Scientist: The target is dihydrofolate reductase from Alcaligenaceae: MPPGPPIRLVVAYTDNRVIGRDGAMPWRLPADLAHFKRSTLGHPIIMGRKTWLSLGRPLPGRRNLVLSRDPAFAAPGAEHHATLEAALASCAQADLVCVIGGEQVFRLALPLADELIATEIHADLDGDTWFPPLPAGQWRETERLPQPPENGLAYDFVTYRRVPGTQAA

The starting minibinder is: MTLMEVVEKAEVEAYREFSKLQQKIEELEKSGKLSPELAKKMLEGAEDLQTAVMEAYIKLFELVKEYEKQ

Folding the sequences together gives this model.
Amino acid sequence: MPPGPPIRLVVAYTDNRVIGRDGAMPWRLPADLAHFKRSTLGHPIIMGRKTWLSLGRPLPGRRNLVLSRDPAFAAPGAEHHATLEAALASCAQADLVCVIGGEQVFRLALPLADELIATEIHADLDGDTWFPPLPAGQWRETERLPQPPENGLAYDFVTYRRVPGTQAA
Amino acid sequence: MTLMEVVEKAEVEAYREFSKLQQKIEELEKSGKLSPELAKKMLEGAEDLQTAVMEAYIKLFELVKEYEKQ
């Protein structure tokens, strides 16, 4: 059985690690929308039910895989899988698999992931979902690209790579 | 600037204009000049436009990649 494809997490979070509020992102960053597209286009994207519902439709140019334990869950235009493991198995032929949220799916994927493409927003915002802290010693920042501030927010595009030998599996 | 860089810059500028549109709709709703029901429909329309633009840029992006491989 060949090894699975690399797993990339793609996320934007604030200084207090907020990723969402009331099913939406509490910011608008046009350059981040383009960055998200570039980071995921052409690769399968795995997400939880709440993230799927907040999108309201499949993201174009990518296989959309939605995790839900409810066997009756319907995601028109997307694939339904009961577990992260099943979704990953369905992606065995992909060059790369992306995980785009939400909080619980990130928690499941983080121990397995190879790369984190993060947008770090330098603000503290109120929210109700968070990106988990990176476990000490497992992740290395390899690139940080400060962006021009937009809509009153300073932010960076940041790449983290997994330190070899620290992956669960 | 490469052709890919020009295309990517154009895409980001389009998203900036959608952000300005969304802000204006929200301003009008907050001030009471636009009903919440109509504001919701307009925001849905703006989001549909943004999605259509993204789909068009995806097609253009693939063509530019093909050109740059030559």

Colleague: All structures and outcomes here are computed, not measured, so real binding may differ.

Scientist: Imagine a first trial that adds R16M and T51I to the starting binder. How does affinity compare?

Colleague: Predicted affinity is far lower, so the start remains the incumbent. R16, on the binder's first helix, rests against target P30 and forms a salt bridge with target E150. T51, on the second, lies against target R57. The variant cannot be placed reliably, and neither mutation can be singled out.

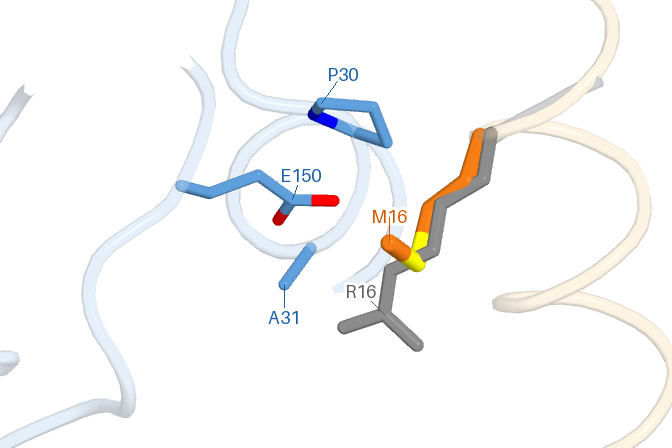
R16M overlaid on the earlier pose near target P30, A31 and E150, with the old side chain gray, the new orange and the target blue. In every panel, a dashed line is a polar contact in that particular model; only those that persist from model to model count as bonds in the text.

Scientist: Does a variant with E8S and V12L outperform the incumbent?

Colleague: No, it is predicted to underperform. Binder E8 only grazes target R38, while V12 sits against target A31. Leucine may crowd that spot, though the variant's position is too uncertain to tell.

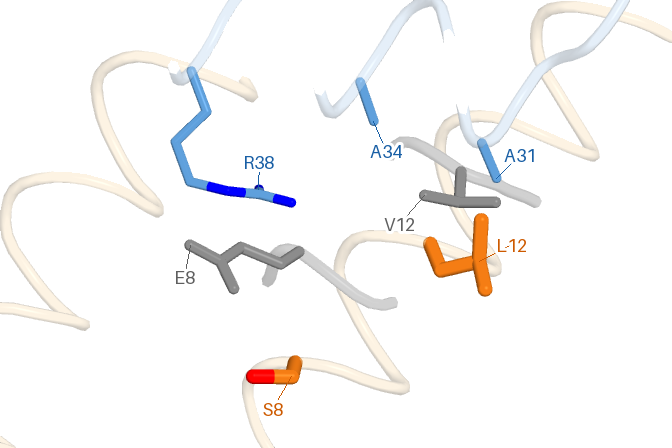
V12L and E8S beside target A31, A34 and R38.

Scientist: Do R16L and Q22K bring about stronger binding?

Colleague: No, modelled binding weakens sharply, with no dependable pose. Leucine cannot keep the salt bridge to target E150. Binder Q22 hydrogen-bonds to target R28, which a positively charged lysine might repel.

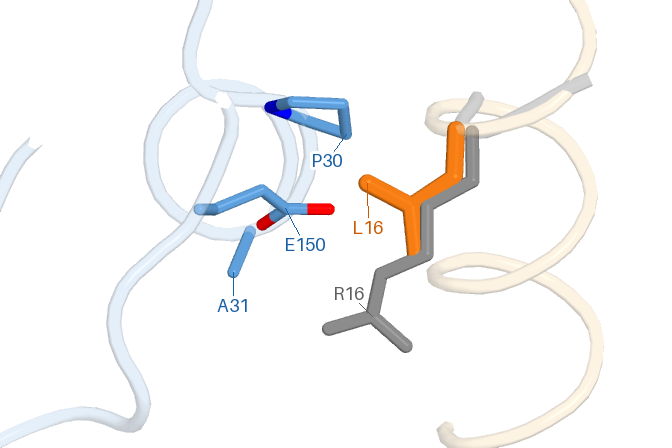
R16L overlaid on the earlier pose near target P30, A31 and E150.

Scientist: Does a variant with E47K and A56G bind less well?

Colleague: No, it is predicted to bind far better and becomes the incumbent. Neither second-helix position had a steady contact before, and G56 still has none. K47 now hydrogen-bonds to the backbone of target S54 and lies against target R57 despite their like charges. Binder E44 also gains a salt bridge to that arginine. These contacts plausibly explain the gain, although E47K is not tested alone.

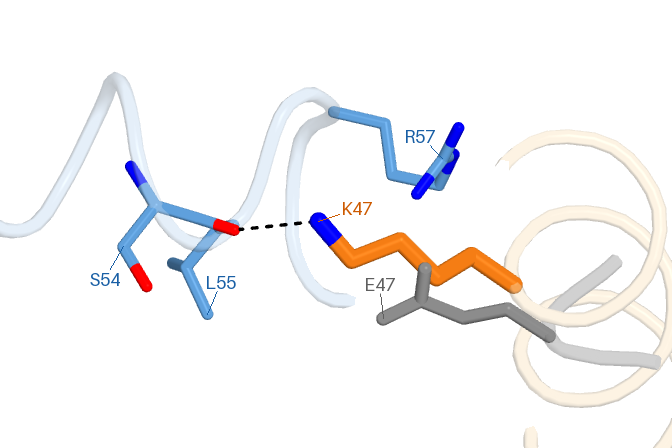
E47K beside target S54, L55 and R57.

Scientist: Is the effect of Y15M with I58L positive, negative or null?

Colleague: Strongly negative, in the prediction. Binder Y15 covers target P30, L33 and A34, while I58 meets target K37, L41 and P60. Both replacements are hydrophobic, so shape may matter here, but there is no trustworthy pose to confirm it.

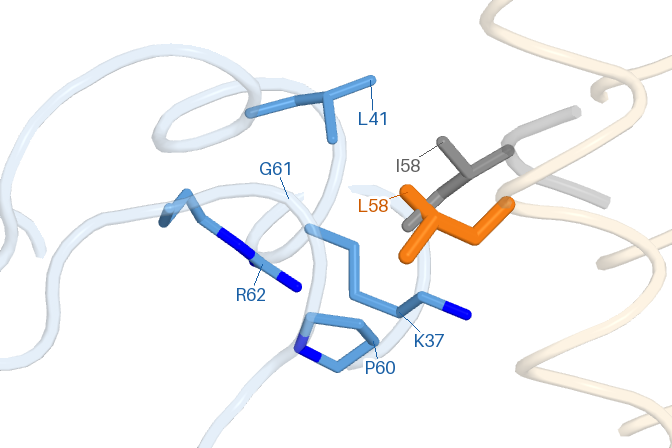
I58L among target K37, L41, P60, G61 and R62.

Scientist: Do E11D and E55Q leave binding intact?

Colleague: No, they badly impair predicted binding and leave the placement unclear. Binder E11 forms a salt bridge with target K37, which the shorter aspartate may struggle to reach. E55 rests on target P60, and glutamine keeps its size but removes its charge.

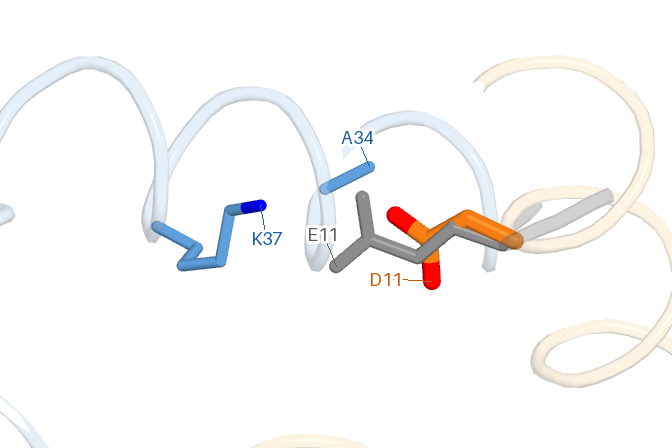
E11D overlaid on the earlier pose near target A34 and K37.

Scientist: Picture the incumbent with K47H and D48N. How does affinity compare?

Colleague: It is computed to be far lower, without a settled pose. Histidine may not reach the target's S54 backbone as lysine does, and neutral asparagine cannot keep binder D48's salt bridge with target R57.

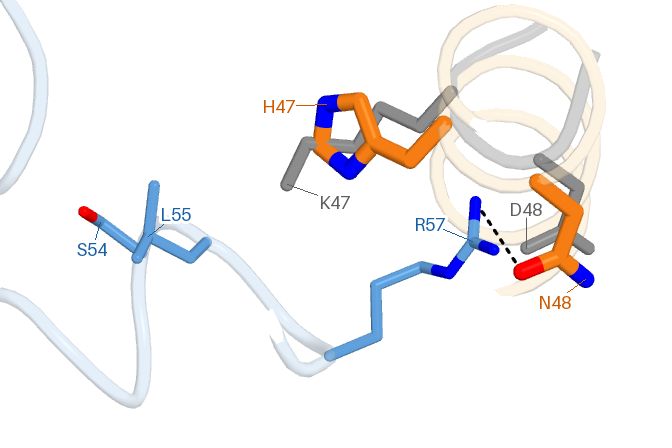
K47H and D48N beside target S54, L55 and R57.

Scientist: Does D48E with M54E beat the incumbent?

Colleague: No, it is predicted to fall far short. Binder M54 touches target L33, K37 and P60. Glutamate there gains a salt bridge to target R62 but gives up L33. Meanwhile, target R57 loses its salt bridges to binder positions 44 and 48 and its packing with K47. One new charge pair apparently cannot repay those losses.

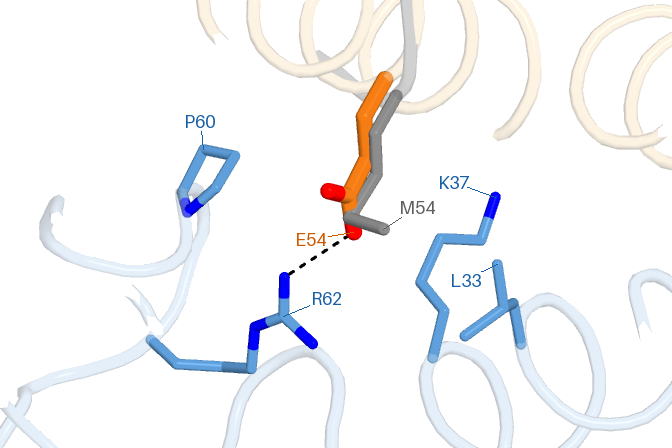
M54E among target L33, K37, P60 and R62.

Scientist: Does F61E strengthen binding?

Colleague: Yes, stronger binding is predicted, and this becomes the incumbent. F61, late in the binder's second helix, has no stable target contact, whereas glutamate forms a salt bridge with target K37. Giving that lysine a second acidic partner alongside binder E11 probably accounts for the gain.

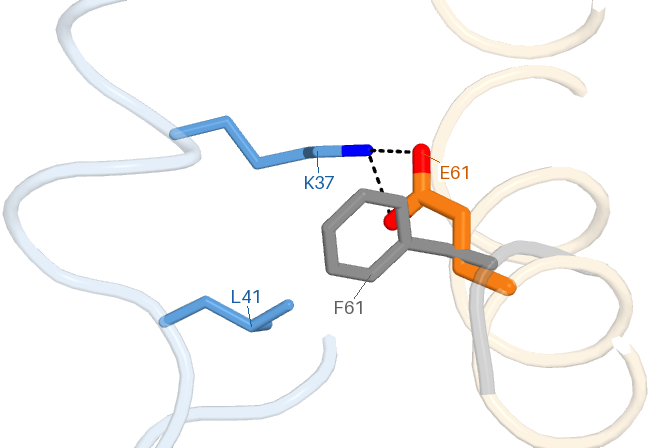
F61E beside target K37 and L41.

Scientist: Does the E44I variant bind less well?

Colleague: Yes, less well in the model. Binder E44 pairs with target R57, while uncharged isoleucine makes no lasting contact. This single mutation suggests that the salt bridge contributes.

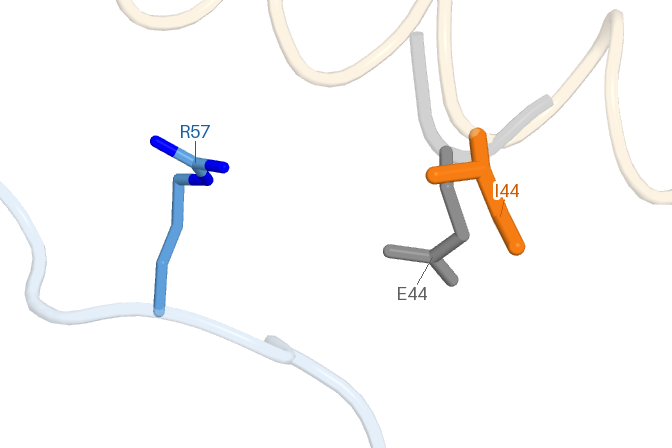
E44I beside target R57.

Scientist: Do Q23R and D48G help, hurt or do nothing?

Colleague: They are expected to hurt greatly, and no clear pose emerges. Binder Q23 only brushes target R28, but arginine would bring a like charge near it. Glycine removes binder D48's salt bridge to target R57 and may loosen the helix.

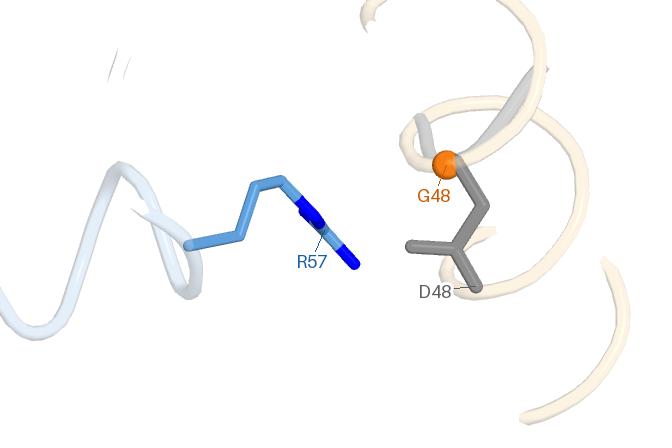
D48G overlaid on the earlier pose near target R57.

Scientist: Does V12A leave binding intact?

Colleague: No, predicted binding suffers severely. The binder's valine fits against target A31, while alanine loses that contact and merely skims target P30. The two missing methyl groups seem to supply important hydrophobic packing.

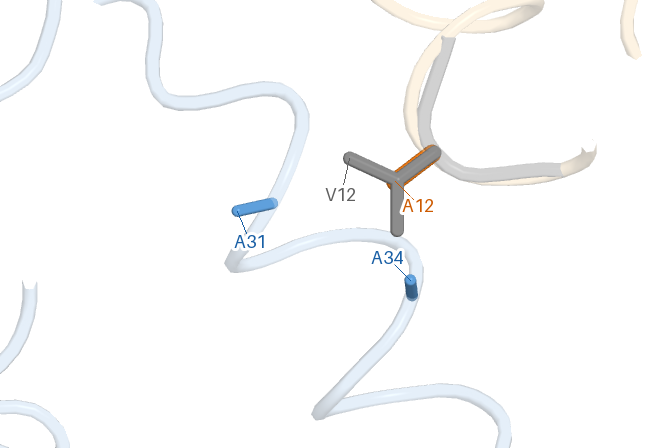
V12A beside target A31 and A34.

Scientist: Suppose only E11N and D48K are added. Where does affinity land?

Colleague: Far lower, by prediction, with the binder's position unresolved. Asparagine removes the charge that pairs binder E11 with target K37, and lysine turns a partner of target R57 into a like charge. Either could do the damage.

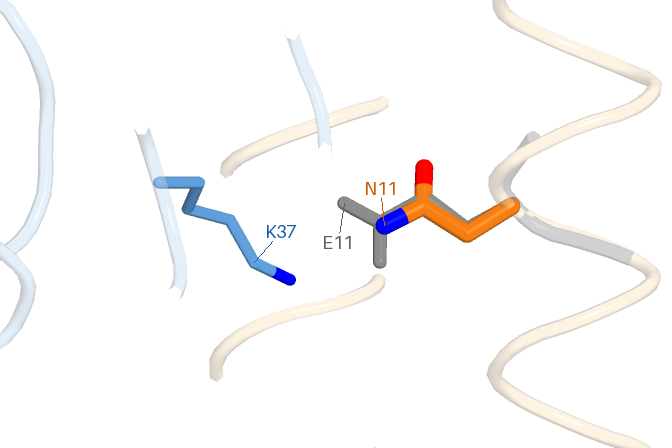
E11N overlaid on the earlier pose near target K37.

Scientist: Does a variant with F18I and G56A outperform the incumbent?

Colleague: Yes, it does in the prediction, and both mutations carry forward, restoring the original A56. Neither position steadily touches the target before or after, though binder Q22 gains packing against target R28. The contacts explain little here. Alanine favors helices more than glycine does, and isoleucine might adjust the binder's internal packing.

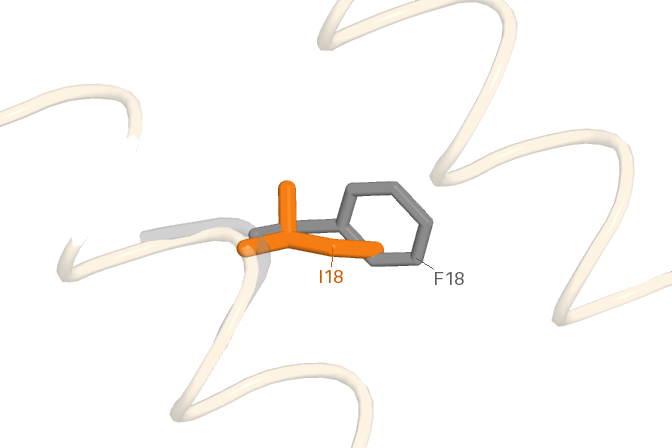
F18I, with no target residue close enough to draw.

Scientist: Do V12M and E26P bring stronger binding?

Colleague: No, computed binding is much weaker and the pose is uncertain. Methionine may be too long for the spot against target A31. Proline removes binder E26's salt bridge with target R28 and could distort the first helix.

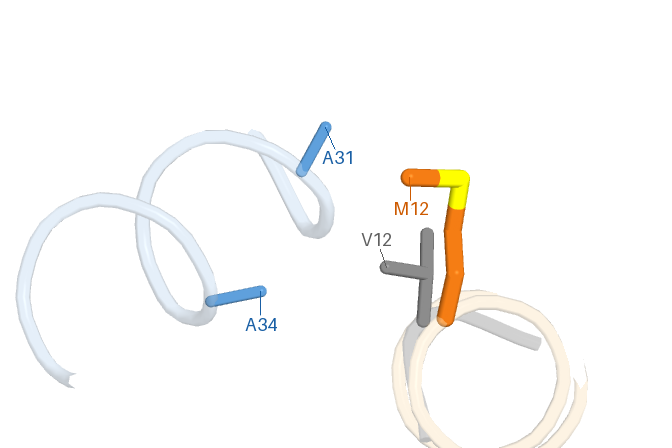
V12M overlaid on the earlier pose near target A31 and A34.

Scientist: Does a variant with E11D and R16S bind less well?

Colleague: Yes, far less well in the model, which finds no convincing placement. The acid facing target K37 is again shortened, and serine cannot form arginine's salt bridge with target E150. This trial does not separate the two effects.

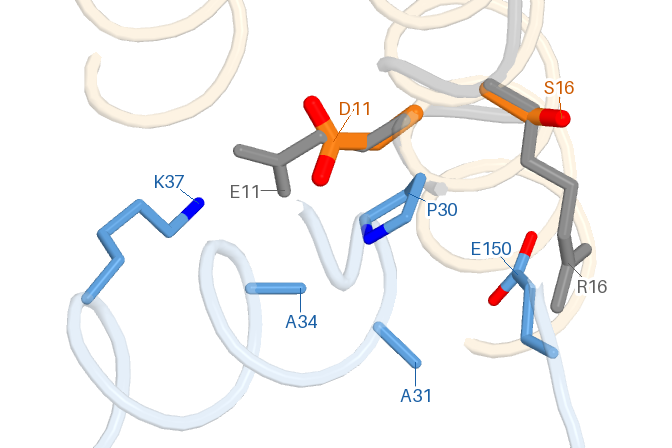
R16S and E11D overlaid on the earlier pose near target P30, A31, A34, K37 and E150.

Scientist: Is the effect of E44D positive, negative or null?

Colleague: Roughly null as predicted, so the incumbent keeps E44. Aspartate preserves both the backbone hydrogen bond and the salt bridge to target R57. Taken with E44I, this suggests that charge matters more than length here.

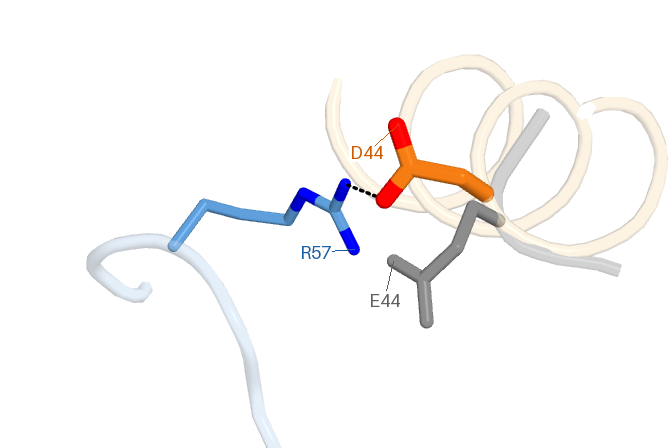
E44D beside target R57.

Scientist: Does R16A leave binding intact?

Colleague: Yes, predicted binding is essentially untouched, and the incumbent stays. Alanine still touches target P30 but loses the salt bridge to target E150, which therefore looks dispensable. The earlier losses involving binder R16 may stem from the accompanying mutations, or from those particular replacements.

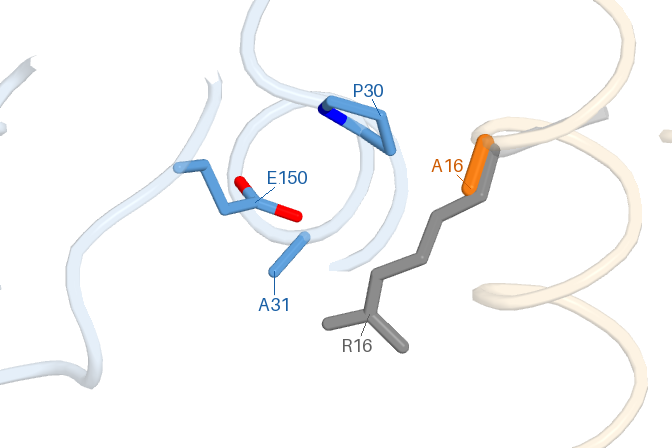
R16A beside target P30, A31 and E150.

Scientist: Imagine Q50M as the only difference. How does affinity compare?

Colleague: It is predicted to be comparable, so Q50 stays. Both side chains lie against target L33, which seems to accept either. Binder V12 gains contact with target P30, while binder Q22 loses its packing against target R28.

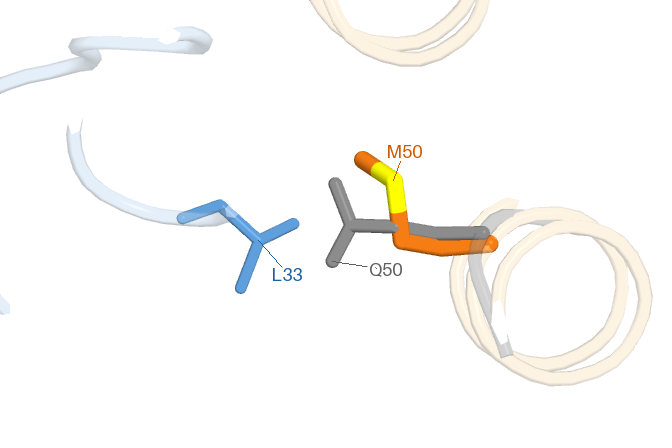
Q50M beside target L33.

Scientist: Which design ranks best overall?

Colleague: The one carrying F18I, E47K and F61E, which has a confidently modelled interface and is predicted to bind far better than the start: MTLMEVVEKAEVEAYREISKLQQKIEELEKSGKLSPELAKKMLEGAKDLQTAVMEAYIKLEELVKEYEKQ

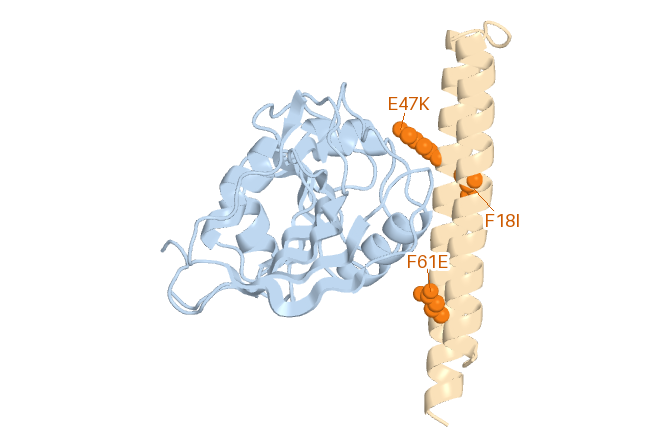
The final complex, with the target pale blue, the binder pale orange and the side chains changed by F18I, E47K and F61E as orange spheres.

Scientist: So what does this target want from a binder?

Colleague: The predictions favor acidic side chains facing its positive charges: binder E11 and E61 for target K37, E26 for target R28, and D48 plus either acid at position 44 for target R57. The best design also has hydrogen bonds from binder Q22 to target R28 and from K47 to the target's S54 backbone.

Between these, the predictions favor close packing, with binder V12 on target A31, Y15 over target P30, L33 and A34, and M54 and I58 across target L33, K37, L41 and P60. Binder T51 and E55 also flank that last proline. Binder position 16 tolerates alanine, and 50 tolerates methionine.

Single mutations argue against shrinking binder V12 or replacing the acid at 44 with a hydrophobic residue. Paired mutations warn, less certainly, against enlarging V12, shortening or neutralizing E11, replacing D48, putting a charge at 54, reshaping Y15 and I58, or placing proline in a binder helix.